# Substitutions in a nanobody against a putative Se/S carrier protein-like domain

The site posed a problem of mixed chemistry. A helical face set methionine among arginines and polar side chains, while neighboring strands offered aliphatic and aromatic groups, scattered charges and exposed backbone. A binder had to cover the greasy parts without stranding the polar ones. The target was a putative Se/S carrier protein-like domain-containing protein from a Clostridiales bacterium, and the binder was a nanobody (VHH). All structures and binding effects described here were computed, not measured.

Target sequence: MNDYIIAVFSLRTSTMQFNSALNRGGVKSLVIETPKAASASCGISVRFDIKNLERAKDILKQSGIKNFVRFYRVSFMYNQTRLTPVN

Starting nanobody: QVQLQESGGGLVQAGGSLRLSCAASGTTVSKNLSGWYRQAPGKEREFVATIDRDGSTDYADSVKGRFTISRDNAKNTVYLQMNSLKPEDTAVYYCAVFKLGRVDDPNARNYWGQGTQVTVSS

Predicted structure:
């Protein structure tokens, strides 16, 4: 099973800008509803495949997009979805 | 099949106004997050405005006070009213509809229109 990463921002505008930056940079990504377990969220987050985490980090750094909270790893265990903070 | 058709672009003098429309089919705009993006030549596509399911709106700082996003649910159409236009607003404007879902929802989708050109002359 492929795990996802979500990028959480405290502002919706930042979320939308990061989604655009990832897709332009060749990282397929979607806007999704932020899971309730994720704190400090604006309600929407950017989801992408975990294999692209390092590239996504580089794009974030180069973008200058503000109000980033953190990445979470989305895992599927015991027929449930788990969120684990990642660096 | 979801289709988004933008219209209302064109050439306008600085200080002028335009209203963009995005007619949607195959999805319901009032049940999704909708928005506008723009891309100027040689620049990254940037966020402009969103309108959420409850009608709440968000704007990029560069357009606050000048642009207004709205929708007509009966016509399944999203609008962008652009006032006090500046040459730096020149771009292709794209409509987007974000069919939001849970983090693991296979039906979550982001849809994009083909774009409409806005050119603001000095």
């Amino acid at each position: 099973m492929n795990d996802y990463i979500i990028a959480v921002f405290s502002l919706r505008t930042s979320t939308m800008q990061f989604n655009s930056a990832l897709n332009r940079g060749g990282v397929k990504s979607l806007v999704i509803e932020t899971p309730k377990a994720a704190s400090a969220s604006c309600g929407i987050s950017v989801r992408f495949d975990i294999k692209n985490l390092e590239r996504a980090k580089d794009i974030l750094k180069q973008s200058g997009i503000k109000n980033f909270v953190r990445f979470y790893r989305v895992s599927f265990m015991y027929n449930q979805t788990r969120l684990t903070p990642v660096n | 099949q979801v289709q988004l058709q933008e219209s209302g672009g064109g050439l306008v003098q600085a200080g002028g106004s335009l209203r963009l429309s995005c007619a949607a089919s195959g999805t319901t705009v009032s049940k999704n997050l909708s928005g506008w993006y723009r891309q100027a030549p040689g620049k990254e596509r940037e966020f402009v405005a969103t309108i959420d399911r409850d009608g709440s709106t968000d704007y990029a700082d560069s357009v606050k006070g000048r642009f207004t996003i709205s929708r007509d649910n009966a016509k399944n159409t999203v609008y962008l009213q652009m006032n006090s236009l500046k040459p730096e607003d020149t771009a292709v404007y794209y409509c987007a509809v974000f069919k939001l879902g849970r983090v693991d929802d296979p039906n979550a989708r982001n849809y994009w229109g083909q774009g409409t050109q806005v050119t603001v002359s000095s």

Residues are numbered sequentially along each chain, not by an antibody scheme, and substituted positions always belong to the binder. Each variant was made from, and compared with, the working design, meaning the best one up to that point.

## 1. Positions 53 and 101

The first variant combined R to N at position 53 (CDR2) with G to L at position 101 (CDR3). R53 had formed a salt bridge with target E33, and G101 a backbone-to-backbone hydrogen bond with the same residue. The model suggested that the pair greatly hindered recognition of the target. No reliable bound arrangement emerged. Disturbing both partners of E33 may have been too much, but the blame could not be divided. The starting design was kept.

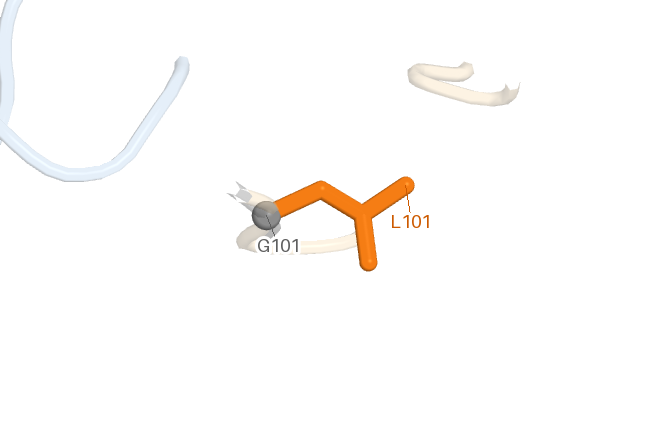
G to L at position 101, with no target residue near enough to draw; close-ups show the old side chain in gray, the new one in orange and target residues in blue. Each close-up shows one of several predicted models, with close polar atoms joined by dashes; the text follows the consensus of the predictions, so the two can differ.

## 2. Position 53

R to L at position 53 removed the arginine that paired with target E33. Predicted binding was weaker than that of the working design, and the complex again could not be modelled with confidence. Leucine cannot complement a carboxylate, so the starting interface may have relied on that charge pair. R53 stayed.

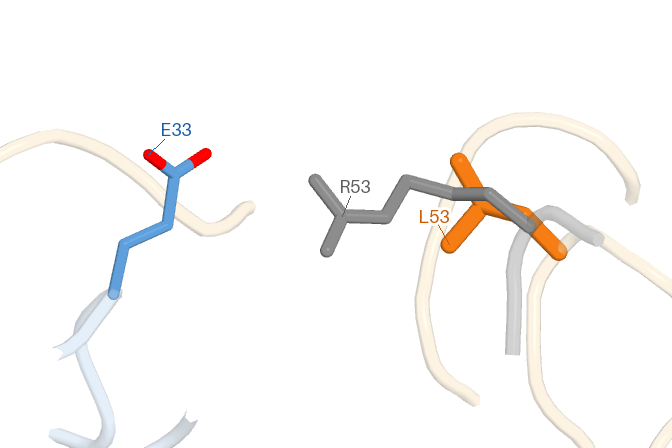
R to L at position 53, beside target E33.

## 3. Positions 29 and 34

V to I at position 29 and S to T at position 34 altered CDR1 residues that had no persistent contact with the target. The model expected binding to hold. The new side chains made no lasting contact either, which probably explained the indifference. Neither was carried forward.

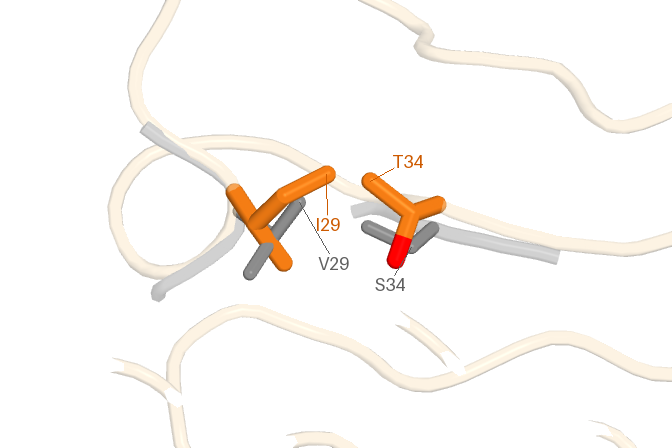
V to I at position 29 and S to T at position 34, with no target residue near enough to draw.

## 4. Position 104

D to Y at position 104 replaced a CDR3 aspartate that lay against target F76 and hydrogen-bonded to target T81. The substitution made the binder stickier toward the target in the prediction.

Y104 packed against target Y4, S75 and F76 and hydrogen-bonded to the backbone of target N2 and V74. Binder V103 gained contact with target R47, although it and binder L100 lost target I32. The benefit may have come from the ring's packing, from removing a charge beside nonpolar groups, or from both. This variant became the working design.

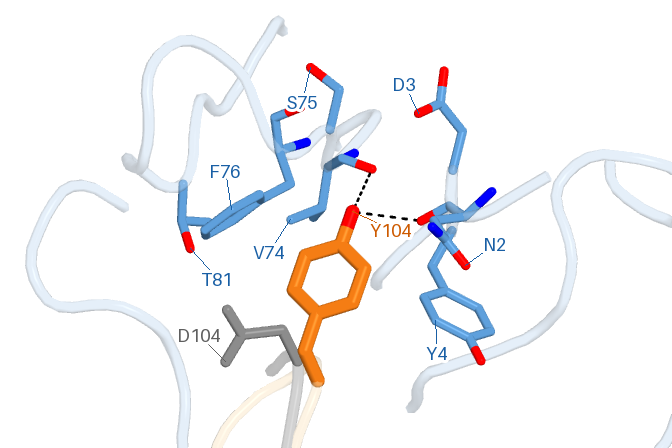
D to Y at position 104, with target N2, Y4, V74, S75, F76 and T81.

## 5. Position 50

T to M at position 50 lengthened a CDR2 side chain that had rested on target M16. The model suggested that this greatly enhanced recognition.

M50 lay against target R12 instead, and binder S56 gained a hydrogen bond to that arginine. Binder R45 also packed against target R24, despite their like charges. Flexible methionine can line the nonpolar stem of an arginine, and it may have held R12 in place for its polar partners. M50 joined Y104 in the working design.

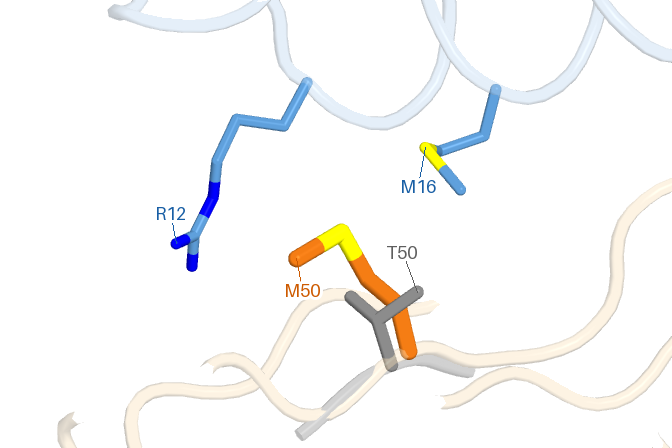
T to M at position 50, with target R12 and M16.

## 6. Positions 100 and 104

L to I at position 100 was paired with Y to F at position 104, both in CDR3. L100 had touched target V31. Y104 had packed on target M1, Y4, V74, S75 and F76, with hydrogen bonds to the target backbone. This variant's predicted binding was stronger than that of the working design.

I100 spanned target V31, I32 and E33, while F104 packed on target Y4, V74, S75, F76 and T81 without the hydrogen bonds. Binder A108 took over contact with target L30 from binder N110, which gained a hydrogen bond to target N19, and binder F98 lost target V31. A better fit along the strand was a plausible cause, but neither substitution could be credited alone. Both were carried forward with M50.

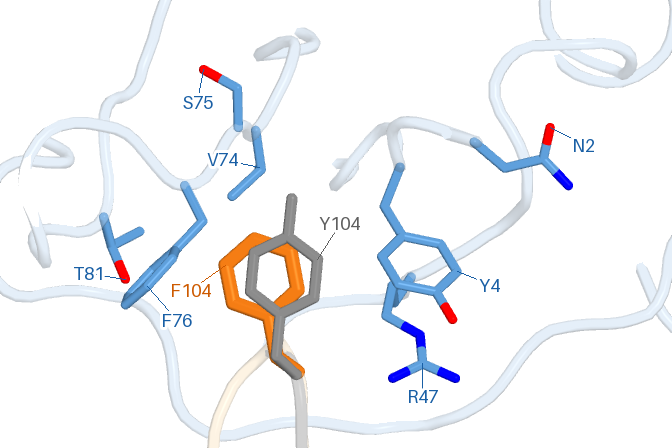
Y to F at position 104, with target Y4, V74, S75, F76 and T81.

## 7. Position 100

I to H at position 100 put an imidazole where isoleucine had covered target V31, I32 and E33. The model expected binding to fall. H100 kept only V31, and binder A108 lost target L30. A flat, polar ring probably fitted this largely aliphatic stretch less well than a branched hydrocarbon. I100 was retained.

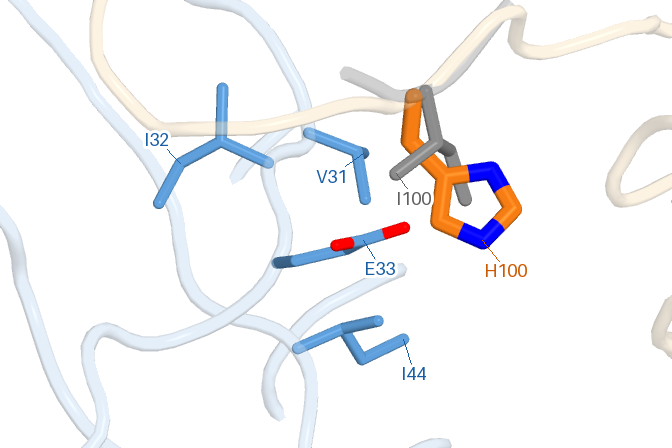
I to H at position 100, with target V31, I32, E33 and I44.

## 8. Position 52

D to F at position 52 replaced a CDR2 aspartate that formed a salt bridge with target R12. The modelled binder became much less sticky toward the target.

F52 packed against target R12 and I44, while binder M50 shifted from R12 to target M16. The new packing apparently could not repay the loss of a counter-charge and the displacement of the methionine. D52 stayed.

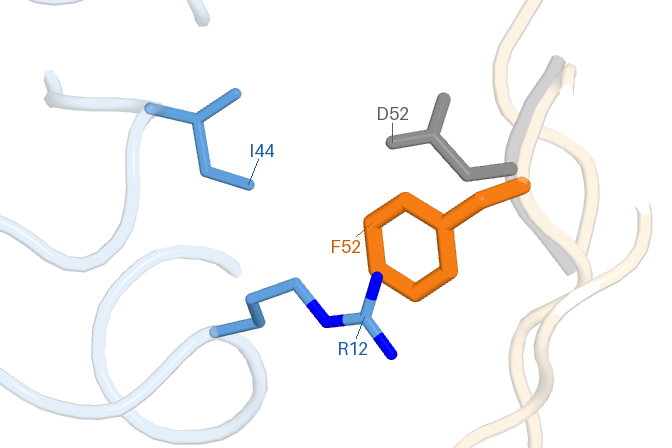
D to F at position 52, with target R12 and I44.

## 9. Position 101

G to S at position 101 added a small side chain to the residue whose backbone bonded to that of target E33. The model suggested little effect on recognition. S101 kept the hydrogen bond and added no contact, so the interaction did not seem to require glycine. The working design was unchanged.

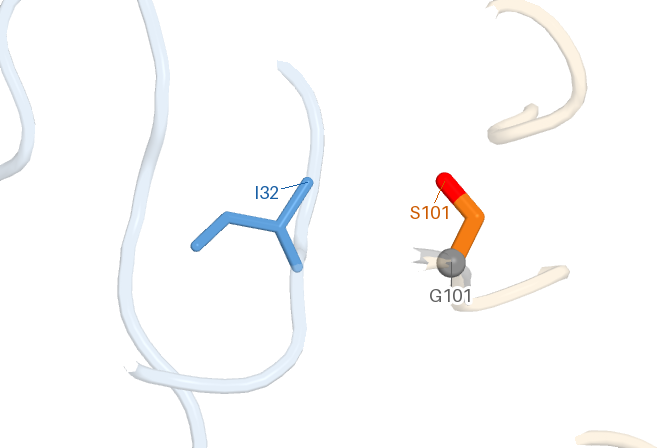
G to S at position 101, beside target I32.

## 10. Position 100

I to V at position 100 shortened the side chain lying on target V31, I32 and E33. Predicted binding was on par with that of the working design. V100 reached the same residues, and binder F98 regained target V31. Valine shares isoleucine's nonpolar, beta-branched shape, which was probably sufficient. I100 was kept.

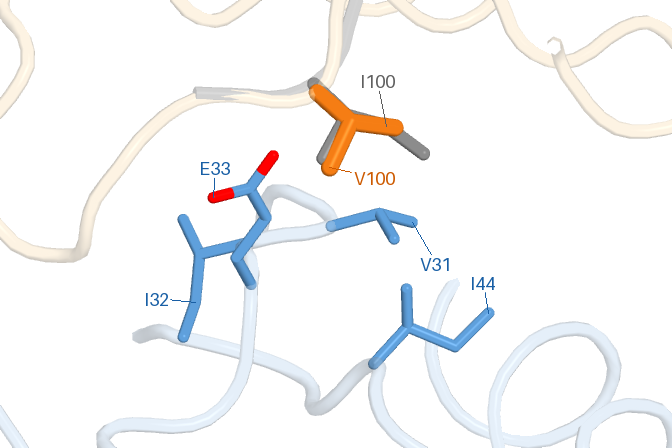
I to V at position 100, with target V31, I32, E33 and I44.

## 11. Position 101

G to R at position 101 placed a long, charged side chain at the backbone link to target E33. The model expected binding to stay about level. The backbone bond survived, no salt bridge appeared, and binder I100 picked up target I44. The arginine side chain presumably pointed clear of the interface. It was not adopted.

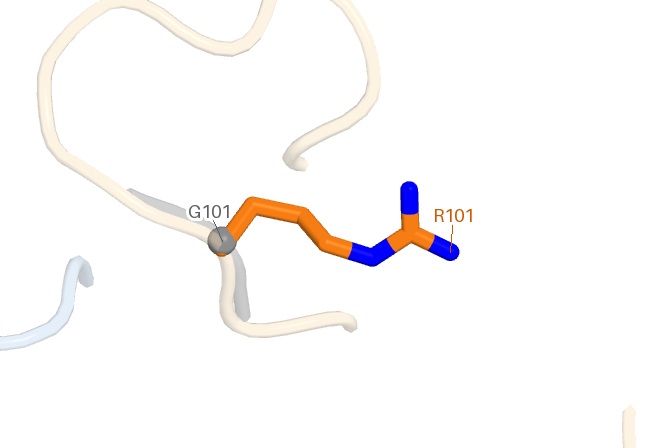
G to R at position 101, with no target residue near enough to draw.

## 12. Positions 33 and 102

L to H at position 33 (CDR1) came with R to G at position 102 (CDR3). L33 had packed on target M16, whereas R102 only grazed target I32 and E33. Together the substitutions left the binder far less sticky in the prediction.

H33 left M16 and only brushed target I44, and G102 made no lasting contact. Binder Q39 and R45 both lost target R24. Losing leucine's nonpolar cover over M16 was a likely cause, although glycine may also have loosened CDR3. Both were discarded.

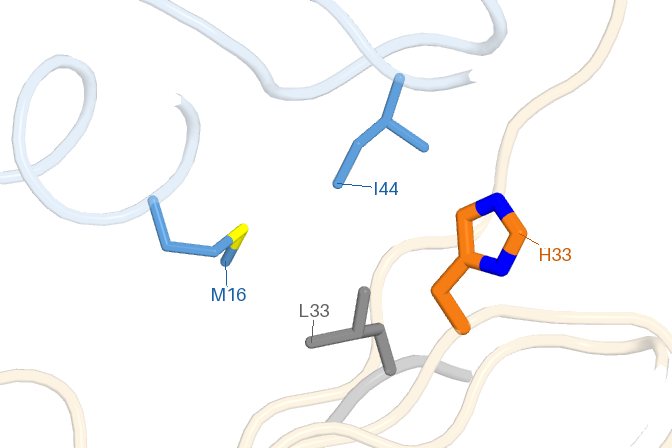
L to H at position 33, with target M16 and I44.

## 13. Position 104

F to W at position 104 enlarged the ring that sat on target Y4, V74, S75, F76 and T81. The model suggested that recognition was essentially unaffected. W104 occupied the same patch and hydrogen-bonded to T81. The site seemed to have room for a larger ring without rewarding it, and F104 remained.

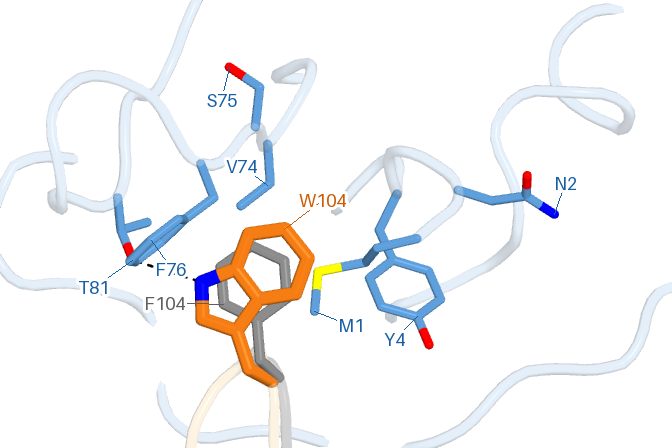
F to W at position 104, with target Y4, V74, S75, F76 and T81.

## 14. Position 100

I to K at position 100 introduced a charge where isoleucine had met target V31, I32 and E33. Binding was predicted to be weaker than that of the working design.

K100 touched target V31 and I44, lost I32 and E33, and formed no salt bridge with the glutamate. As with histidine, binder A108 lost target L30. The position appeared to prefer a compact nonpolar side chain, and I100 stayed.

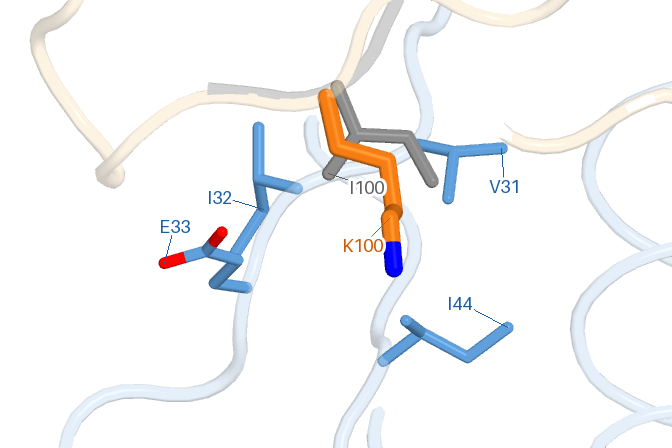
I to K at position 100, with target V31, I32, E33 and I44.

## 15. Position 53

R to H at position 53 changed the salt-bridge partner of target E33. The model expected binding to hold, even though H53 made no persistent target contact.

The salt bridge was therefore dispensable in this design. The contrast with leucine could have reflected histidine's polarity or the support of the substitutions adopted since then, and the contacts did not settle which. R53 was retained.

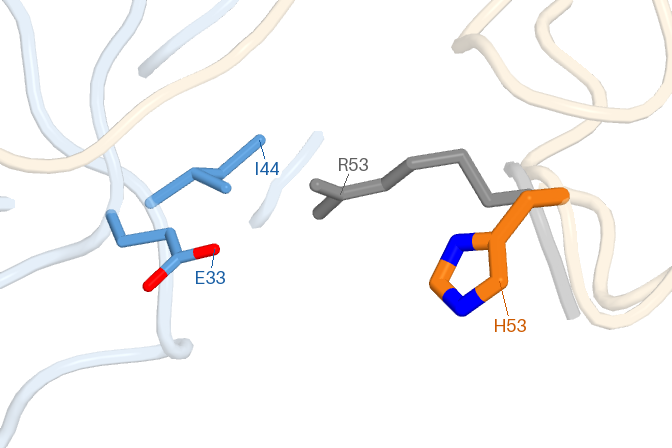
R to H at position 53, with target E33 and I44.

## 16. Position 101

G to W at position 101 put a bulky ring at the backbone link to target E33. The binder was predicted to become less sticky.

W101 packed against target Y4, L30, I32 and R47, and its backbone bond moved from target E33 to V31. Binder Q39, F104 and A108 lost target R24, T81 and L30, respectively. Serine and arginine had left the original bond intact, so the cost probably came from shifting the loop to accommodate the ring. G101 stayed.

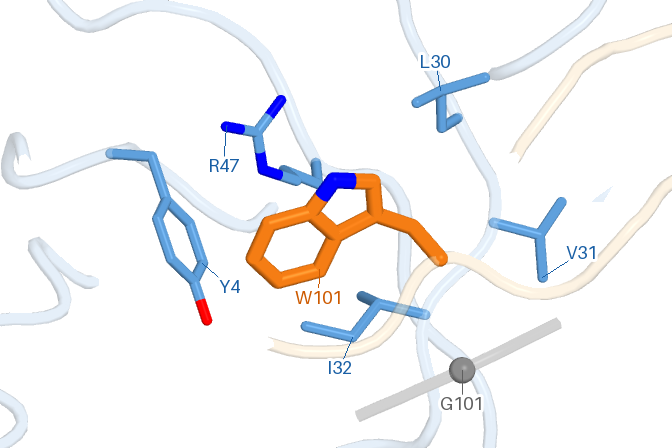
G to W at position 101, with target Y4, L30, V31, I32 and R47.

## 17. Position 104

F to G at position 104 removed the ring from target Y4, V74, S75, F76 and T81. The model suggested that recognition hardly changed.

G104 only skimmed target R47 and F76, but binder V103 gained packing on F76 and may have compensated. The ring was thus not essential here, which hinted that the earlier predicted gain from tyrosine owed something to removing aspartate. F104 was kept.

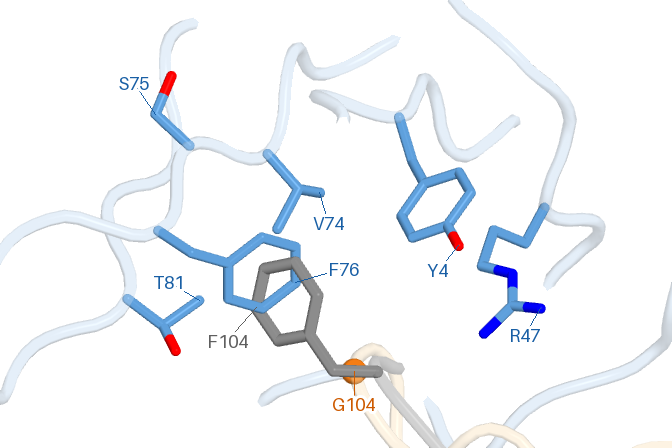
F to G at position 104, with target Y4, R47, V74, S75, F76 and T81.

## 18. Positions 33 and 102

L to N at position 33 was combined with R to Y at position 102. L33 had covered target M16, and R102 had made only glancing contact with target I32 and E33. Predicted binding was far weaker than that of the working design.

No trustworthy complex was obtained, so there were no new contacts to inspect. As in variant 12, a polar residue had replaced the leucine over M16, but R102 had also changed both times, leaving the cause unresolved. Neither substitution was kept.

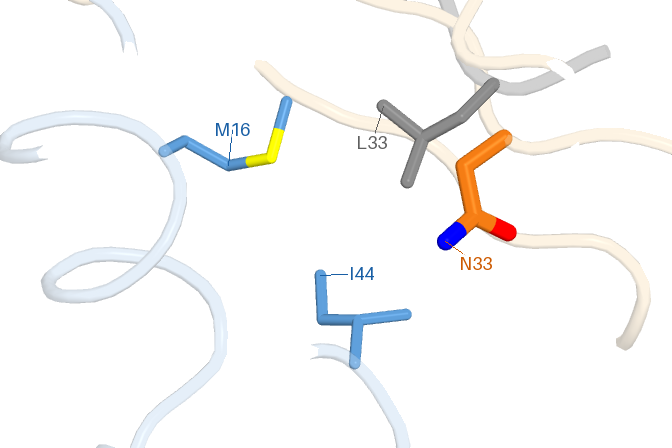
L to N at position 33, with target M16 and I44.

## The final design

The best design was variant 6. It differed from the start by T to M at position 50, L to I at position 100 and D to F at position 104. Its predicted binding was far stronger than the starting nanobody's, and its interface was modelled with confidence.

Final sequence: QVQLQESGGGLVQAGGSLRLSCAASGTTVSKNLSGWYRQAPGKEREFVAMIDRDGSTDYADSVKGRFTISRDNAKNTVYLQMNSLKPEDTAVYYCAVFKIGRVFDPNARNYWGQGTQVTVSS

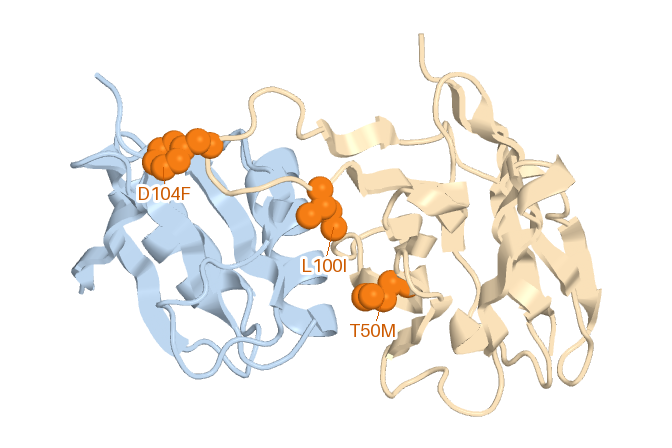
The final complex, with the target in pale blue, the binder in pale orange and the side chains that differ from the start as orange spheres.

## What the predictions favored

On the helical face, the predictions favored surrounding target R12 with an acid at binder position 52 and methionine at 50, supported by binder S56 and D58. Trading that acid for an aromatic ring was very costly. Target M16 was covered by binder L33, F47 and F98, and the backbone of M16 bonded to binder Y37. Keeping both L33 and R102 was the safer course, since they were only ever changed together.

Along the strand from target V31 to E33, the predictions favored isoleucine or valine at binder position 100 over histidine or lysine. Position 101 contributed through its backbone and accepted glycine, serine or arginine, but not tryptophan, which moved the hydrogen bond. Arginine at 53 paired with target E33. Histidine could replace it in the improved design, whereas leucine was unfavorable in the starting one.

Near target Y4 and F76, the predictions favored an uncharged residue at binder position 104 over the original aspartate, with little dependence on size. Extra contacts alone were a poor guide: the bulky substitutions to avoid were those that displaced a salt bridge or a backbone hydrogen bond.